Target, a helix-turn-helix transcriptional regulator from a Chloroflexaceae bacterium: MRNITAREVKRFGEKLKTLRTSRGMSVRDLASAMGAARSTISSVETSRMQPTIDFAYKVATYFQISTDDLLDDTREVMAS

Starting binder, a nanobody (VHH) numbered sequentially along its chain: QVQLQESGGGLVQAGGSLRLSCAVSGSTSSFSNMGWYRQAPGKQREFVASIINIDNPAYRDSVKGRFTISRDNAKNTVYLQMNSLKPEDTAVYYCNAMARSGSGGYHGKFYWGQGTQVTVSS

Predicted starting complex, target first:
Amino acid sequence: MRNITAREVKRFGEKLKTLRTSRGMSVRDLASAMGAARSTISSVETSRMQPTIDFAYKVATYFQISTDDLLDDTREVMAS
Amino acid sequence: QVQLQESGGGLVQAGGSLRLSCAVSGSTSSFSNMGWYRQAPGKQREFVASIINIDNPAYRDSVKGRFTISRDNAKNTVYLQMNSLKPEDTAVYYCNAMARSGSGGYHGKFYWGQGTQVTVSS
């Protein structure tokens, strides 16, 4: 029996919003930069939708951080 | 120590053009994502354009079709060609570079230039 509670991804949306807004980007700006739908970014940021693996990779690539910086709830992202 | 130095700002009449340059010095790191941001008096800094490598530019909607971002990897320099300038484009323009974190790095490194003033008169 295993408890994987520590592996839940709860903070992806807040981290995405922090990264985006600290750089003066609208949802529309980030959608254009990532090749993603605006509605997907909004839904992920508000935790209405979990990110796909592909989406998480695109975010990490754009902001030049590791996917673990986004997925690991014990890690923080830099605002600036 | 990494330094970003912007140049090419100035005063130009509406409809005119300017080309901004940003040279990166003091680093052996690769910068995959470089870009331009701007801040007008009394406003928050806003995204203008970014480029990943040489082939993946992105633009704020209000500058799309008028501004072109490009880079020269041999010179470690990013450019912003600004055409059809409007008074609304008046701002301090900041260069940004995002360095990939090294092996095992926790966060990428973000570097900002000191800014160059662009003033567009009517």

The site on the target comprised helical residues, including R23, R28, D29, Y62, F63 and D69, and loop residues, including G24, M25, Q64 to S66, M78 and S80. The nanobody met it with all three CDRs and part of its framework. Structures and outcomes alike were computed, with each substitution judged from a prediction of the complex rather than by measurement. Each design was built on, and compared with, the best sequence so far, called the template.

Y106I, in CDR3, performed on a par with the starting template in silico. The tyrosine had only grazed target D69 and R75, whereas isoleucine packed against target M78, and binder M98 gained contact with target R23. The extra packing brought no clear advantage, and the substitution was not kept.

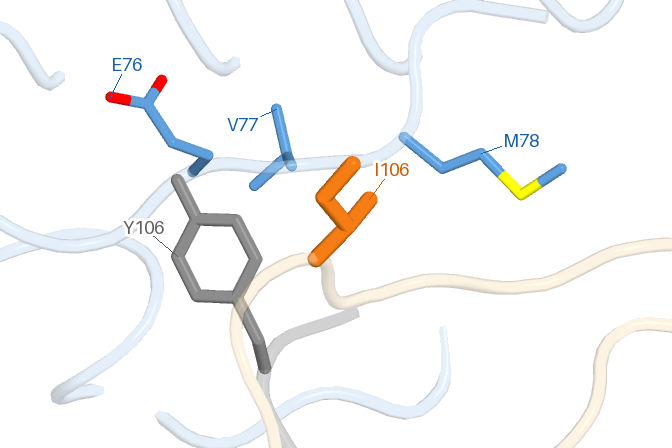
Y106I near target E76, V77 and M78, with the old binder overlaid on the new pose (old side chain gray, new orange, target residues blue). In every panel, a dashed line is a polar contact in that particular model; a bond that most other predictions lack is treated as absent in the text.

S32D, in CDR1, also left performance essentially unchanged and was set aside. Serine had hydrogen-bonded to target Q64, while aspartate simply rested against it, suggesting that this bond mattered little.

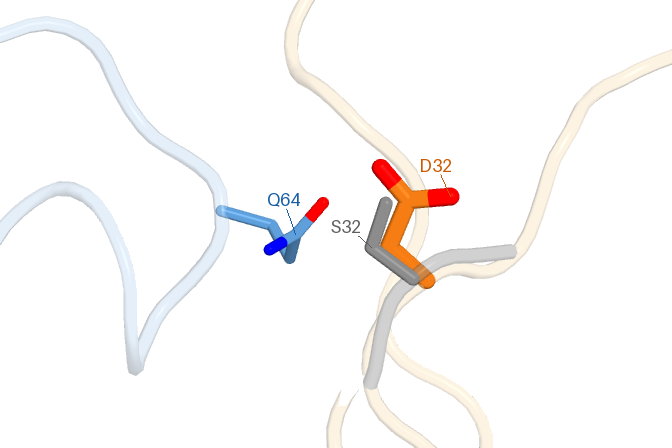
S32D beside target Q64.

S50Y/Y59L/F110L underperformed the template by a wide margin, and no reliable binding arrangement was predicted. In the binder, S50 of CDR2 had packed against and hydrogen-bonded to target Y62, Y59 had brushed target S32, and F110 of CDR3 had lain against target R23 and S80. A tyrosine at position 50 may have been too bulky, but the three effects could not be separated.

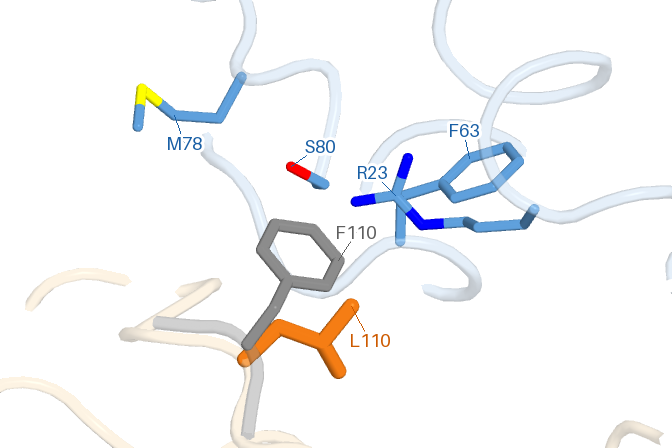
F110L overlaid on the template pose, with target R23, F63, M78 and S80.

N33L, in CDR1, greatly underperformed in silico. The asparagine had formed a hydrogen bond with the backbone of target Y62. Leucine is similar in size but has no polar group to make that bond, which may explain why the modelled complex became uncertain.

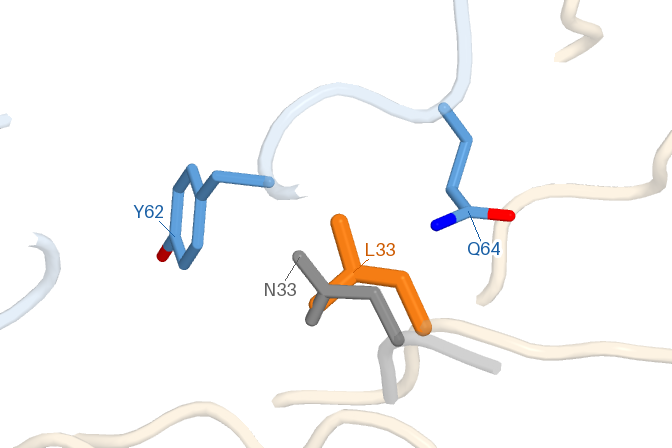
N33L beside target Y62 and Q64.

I52P/Y106N/G108S underperformed, leaving the nanobody without a dependable placement. Binder I52, in CDR2, had packed on target Y62, while Y106 and G108 lay at the fringe of the interface, the glycine near target Q64 and I65. Proline could have disturbed CDR2, or the other substitutions CDR3, but none was tested alone.

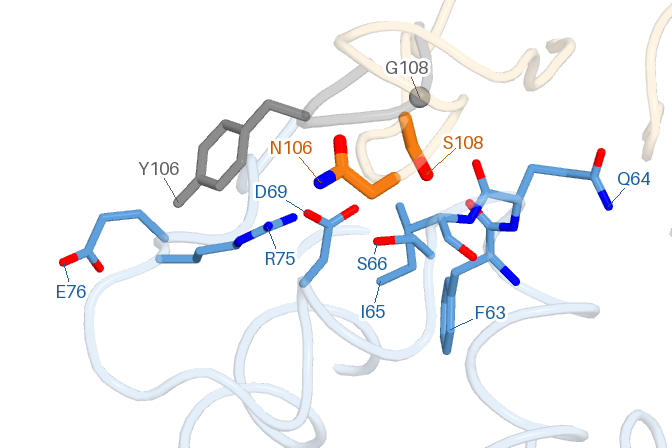
Y106N and G108S overlaid on the template pose, near target Q64, I65, D69 and R75.

Y106D heavily underperformed the template and gave no trustworthy complex. The tyrosine's light contacts did not account for so large a loss, especially as isoleucine had been tolerated. One possibility was that a negative charge was unwelcome near target D69 and E76.

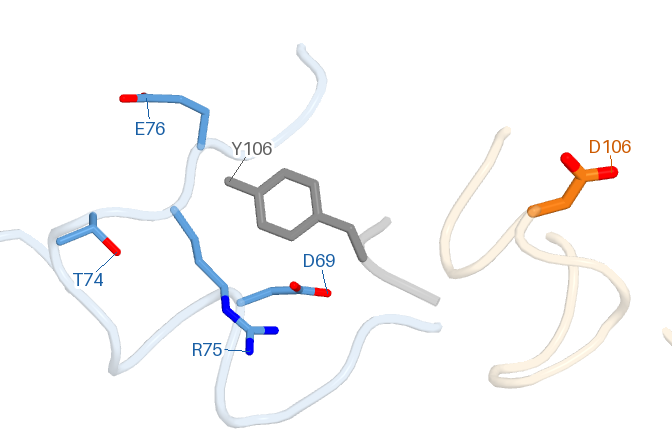
Y106D overlaid on the template pose, near target D69, R75 and E76.

With N33Q/Y59L/A99L, the nanobody again underperformed severely, and its position could not be predicted with confidence. Glutamine retained the amide of binder N33 but lengthened its reach, perhaps spoiling the bond to the target Y62 backbone. Binder Y59 and A99 had only skimmed target S32 and Q64, respectively, though their replacement could also have contributed.

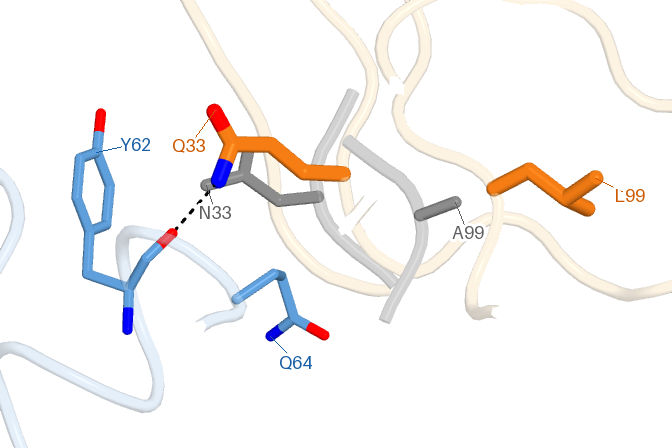
N33Q and A99L with target Y62 and Q64.

N33R underperformed by a large margin, with no convincing pose. Arginine can donate hydrogen bonds, but it is long and charged. Polarity alone was apparently not enough to replace the compact amide at the backbone of target Y62.

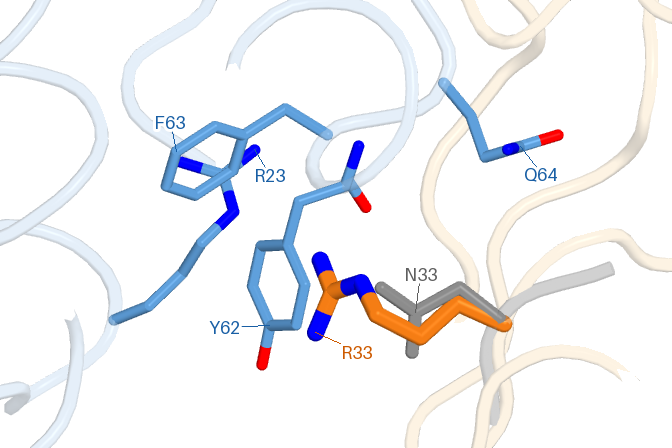
N33R overlaid on the template pose, with target R23, Y62, F63 and Q64.

S32Y/S50N/F110K markedly underperformed in silico, and the docking became unreliable. It replaced the binder serines that had bonded to target Q64 and Y62, and introduced a positive charge where phenylalanine had met target R23. Both crowding and charge repulsion were plausible, and the design did not distinguish them.

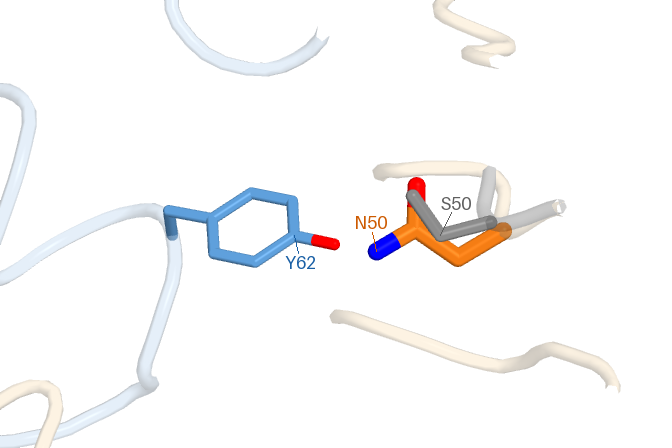
S50N overlaid on the template pose, beside target Y62.

Y59N/S101G/Y106R likewise underperformed badly, yielding no credible complex. The original residues had made only glancing contacts: binder Y59 with target S32, S101 with target Q64, and Y106 with target D69 and R75. These did not explain the loss, although a glycine at position 101 might have loosened CDR3.

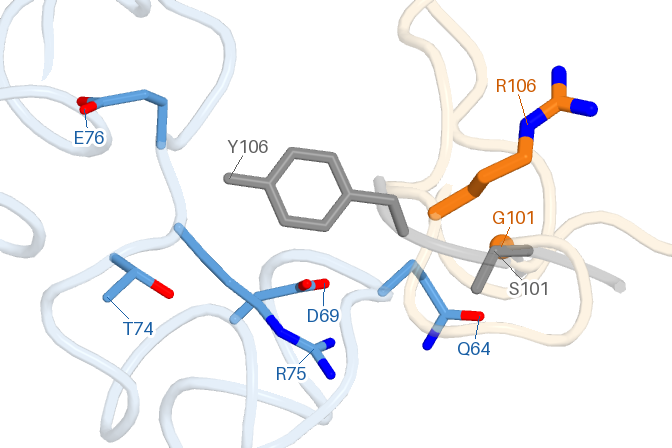
S101G and Y106R overlaid on the template pose, near target Q64, D69 and R75.

S50T underperformed sharply, and the prediction no longer settled on a pose. Threonine preserves the hydroxyl that had bonded to target Y62 and adds only a methyl group. Together with the tyrosine and asparagine designs, this suggested that binder position 50 had little room to spare.

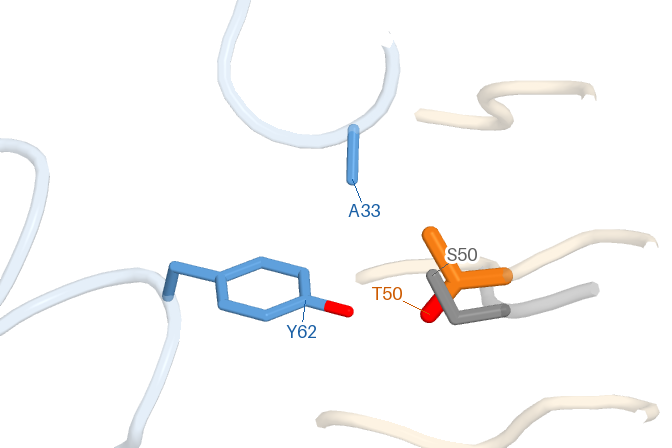
S50T with target A33 and Y62.

N33W far underperformed the template, again with an uncertain complex. A large indole was probably unable to occupy the place where asparagine had reached the backbone of target Y62. Like the other replacements at this position, it pointed to a need for both small size and suitable hydrogen bonding.

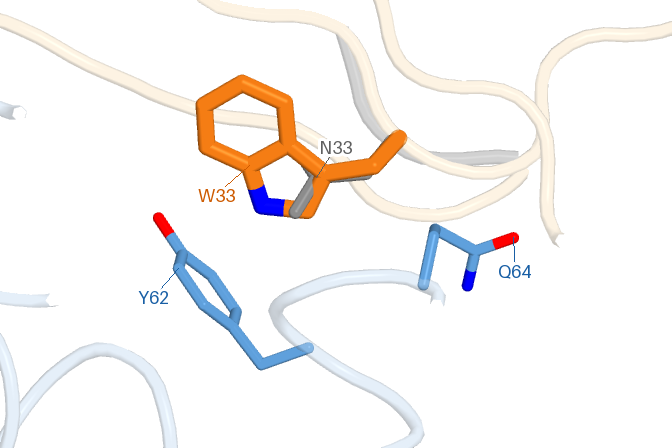
N33W overlaid on the template pose, beside target Y62 and Q64.

A58P, in CDR2, substantially underperformed in silico and left the binding mode in doubt. The alanine had packed against target A33 in a close meeting of small side chains. Proline restricts the backbone and removes its amide hydrogen, so it may have distorted this part of the nanobody.

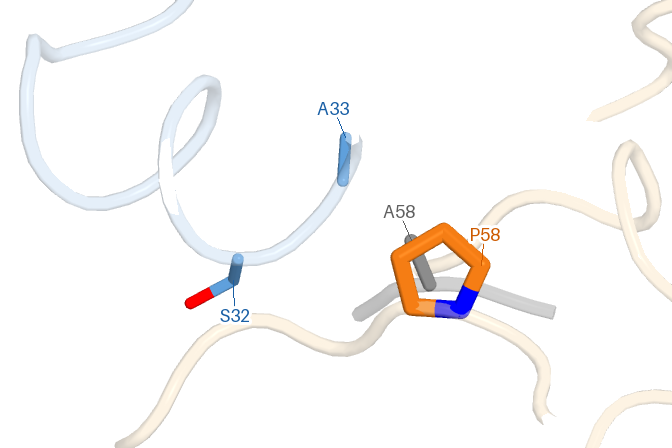
A58P beside target S32 and A33.

A99T, in CDR3, underperformed the template. Alanine had lightly touched target Q64, whereas threonine made no consistent contact with the target. Binder S50 also lost its packing on target Y62, suggesting that the branched side chain acted indirectly by shifting the fit.

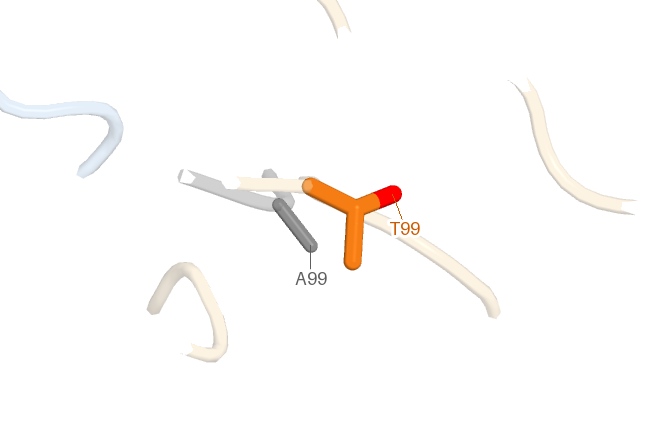
A99T, with no target residue close enough to be drawn.

M98Y, also in CDR3, underperformed drastically, and no secure pose emerged. Methionine had packed against target F63 and Q64. Its flexible, unbranched chain could presumably follow that surface in a way that a rigid aromatic ring could not.

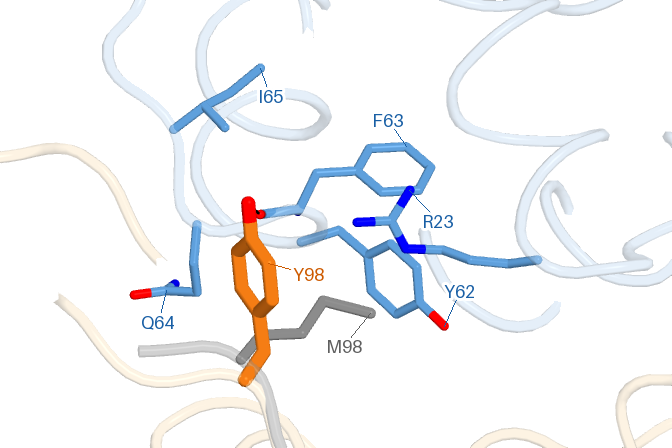
M98Y among target R23, Y62, F63, Q64 and I65.

F110D greatly outperformed the template in silico. Phenylalanine had packed against target R23 and S80, whereas aspartate formed a salt bridge with R23. Pairing the arginine's charge appeared more valuable than covering it with a ring, a reading consistent with the earlier designs containing leucine or lysine here. The hydrogen bond from binder S32 to target Q64 was lost, but the design still became the new template.

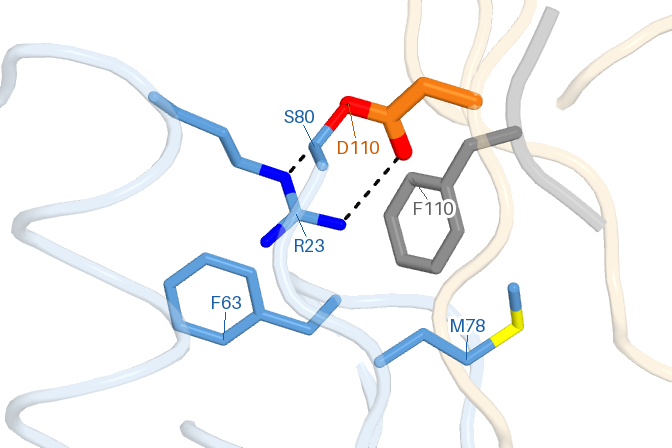
F110D with target R23, F63, M78 and S80.

S32A/Y106P/H107G outperformed the F110D template. Binder position 32 remained in slight contact with target Q64, and proline kept the packing on target M78 that tyrosine made in this template. Glycine gave up the histidine's packing on target I65 and D69 and its hydrogen bond to D69, while preserving a backbone-to-backbone bond with M78. The contacts alone did not explain the gain, though the proline-glycine pair may have favored a suitable CDR3 turn. No single substitution could be credited, and all three were carried forward.

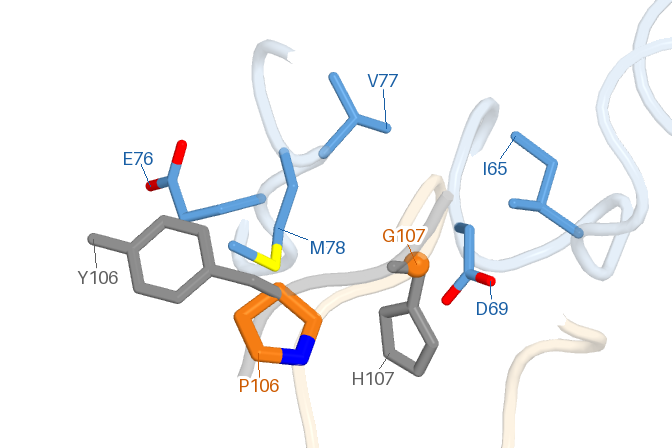
Y106P and H107G with target I65, D69, E76, V77 and M78.

G108N underperformed this updated template and was not retained. The glycine backbone had hydrogen-bonded to target R23, whereas asparagine packed on target I65 instead. Binder M98 gained contact with R23, but binder S101 lost its hydrogen bond to target D69. Adding a side chain seemed to rearrange the loop, trading polar bonds for less useful packing.

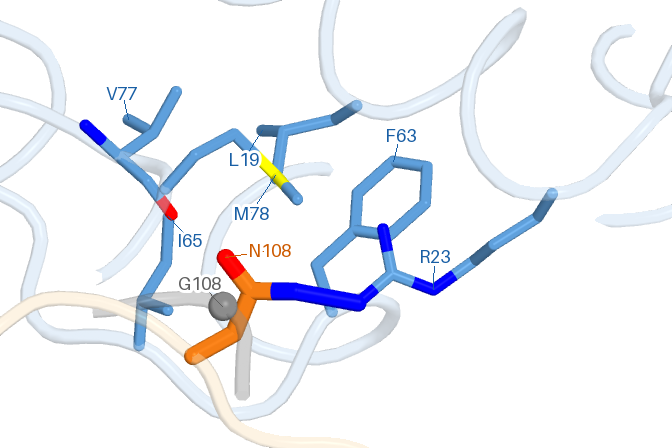
G108N among target L19, R23, F63, I65, V77 and M78.

The best design overall was S32A/Y106P/H107G/F110D, which far outperformed the starting nanobody in silico and had a confidently predicted interface.

Final sequence: QVQLQESGGGLVQAGGSLRLSCAVSGSTSSFANMGWYRQAPGKQREFVASIINIDNPAYRDSVKGRFTISRDNAKNTVYLQMNSLKPEDTAVYYCNAMARSGSGGPGGKDYWGQGTQVTVSS

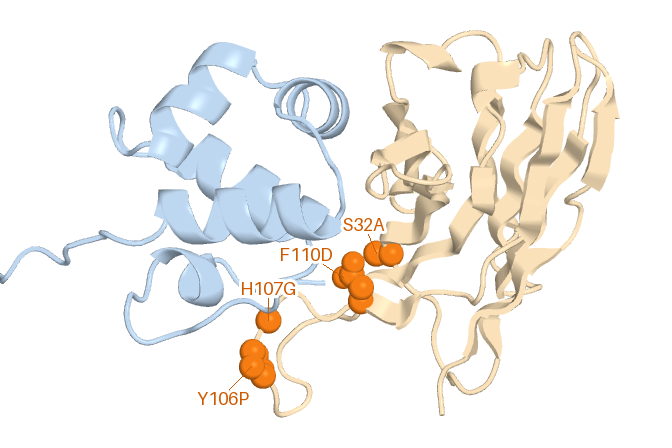
The final complex, with the target pale blue, the binder pale orange and the side chains that differ from the start shown as orange spheres.

For this target, the predictions favored an acidic residue at binder position 110, paired with target R23 and hydrogen-bonded to target S80. Around target Y62 and F63, they favored a close-fitting set of binder residues: the short amide of N33, the small hydroxyl of S50, and the hydrophobic chains of I52 and M98. In CDR3, they favored alanine at 99, serine at 101 to bond with target Q64, S66 and D69, and proline followed by two glycines at 106 to 108, reaching target M78 and R23.

The framework supplied further modelled contacts, although these were never varied. Binder Y37 packed on target R23, F47 lay against target G24, M25 and D29, and R60 and D61 formed salt bridges with target D29 and R28, respectively. The predictions argued against larger side chains at binder positions 33, 50, 99 and 108, proline in place of the alanine at 58, an aromatic ring at 98, and aspartate at 106.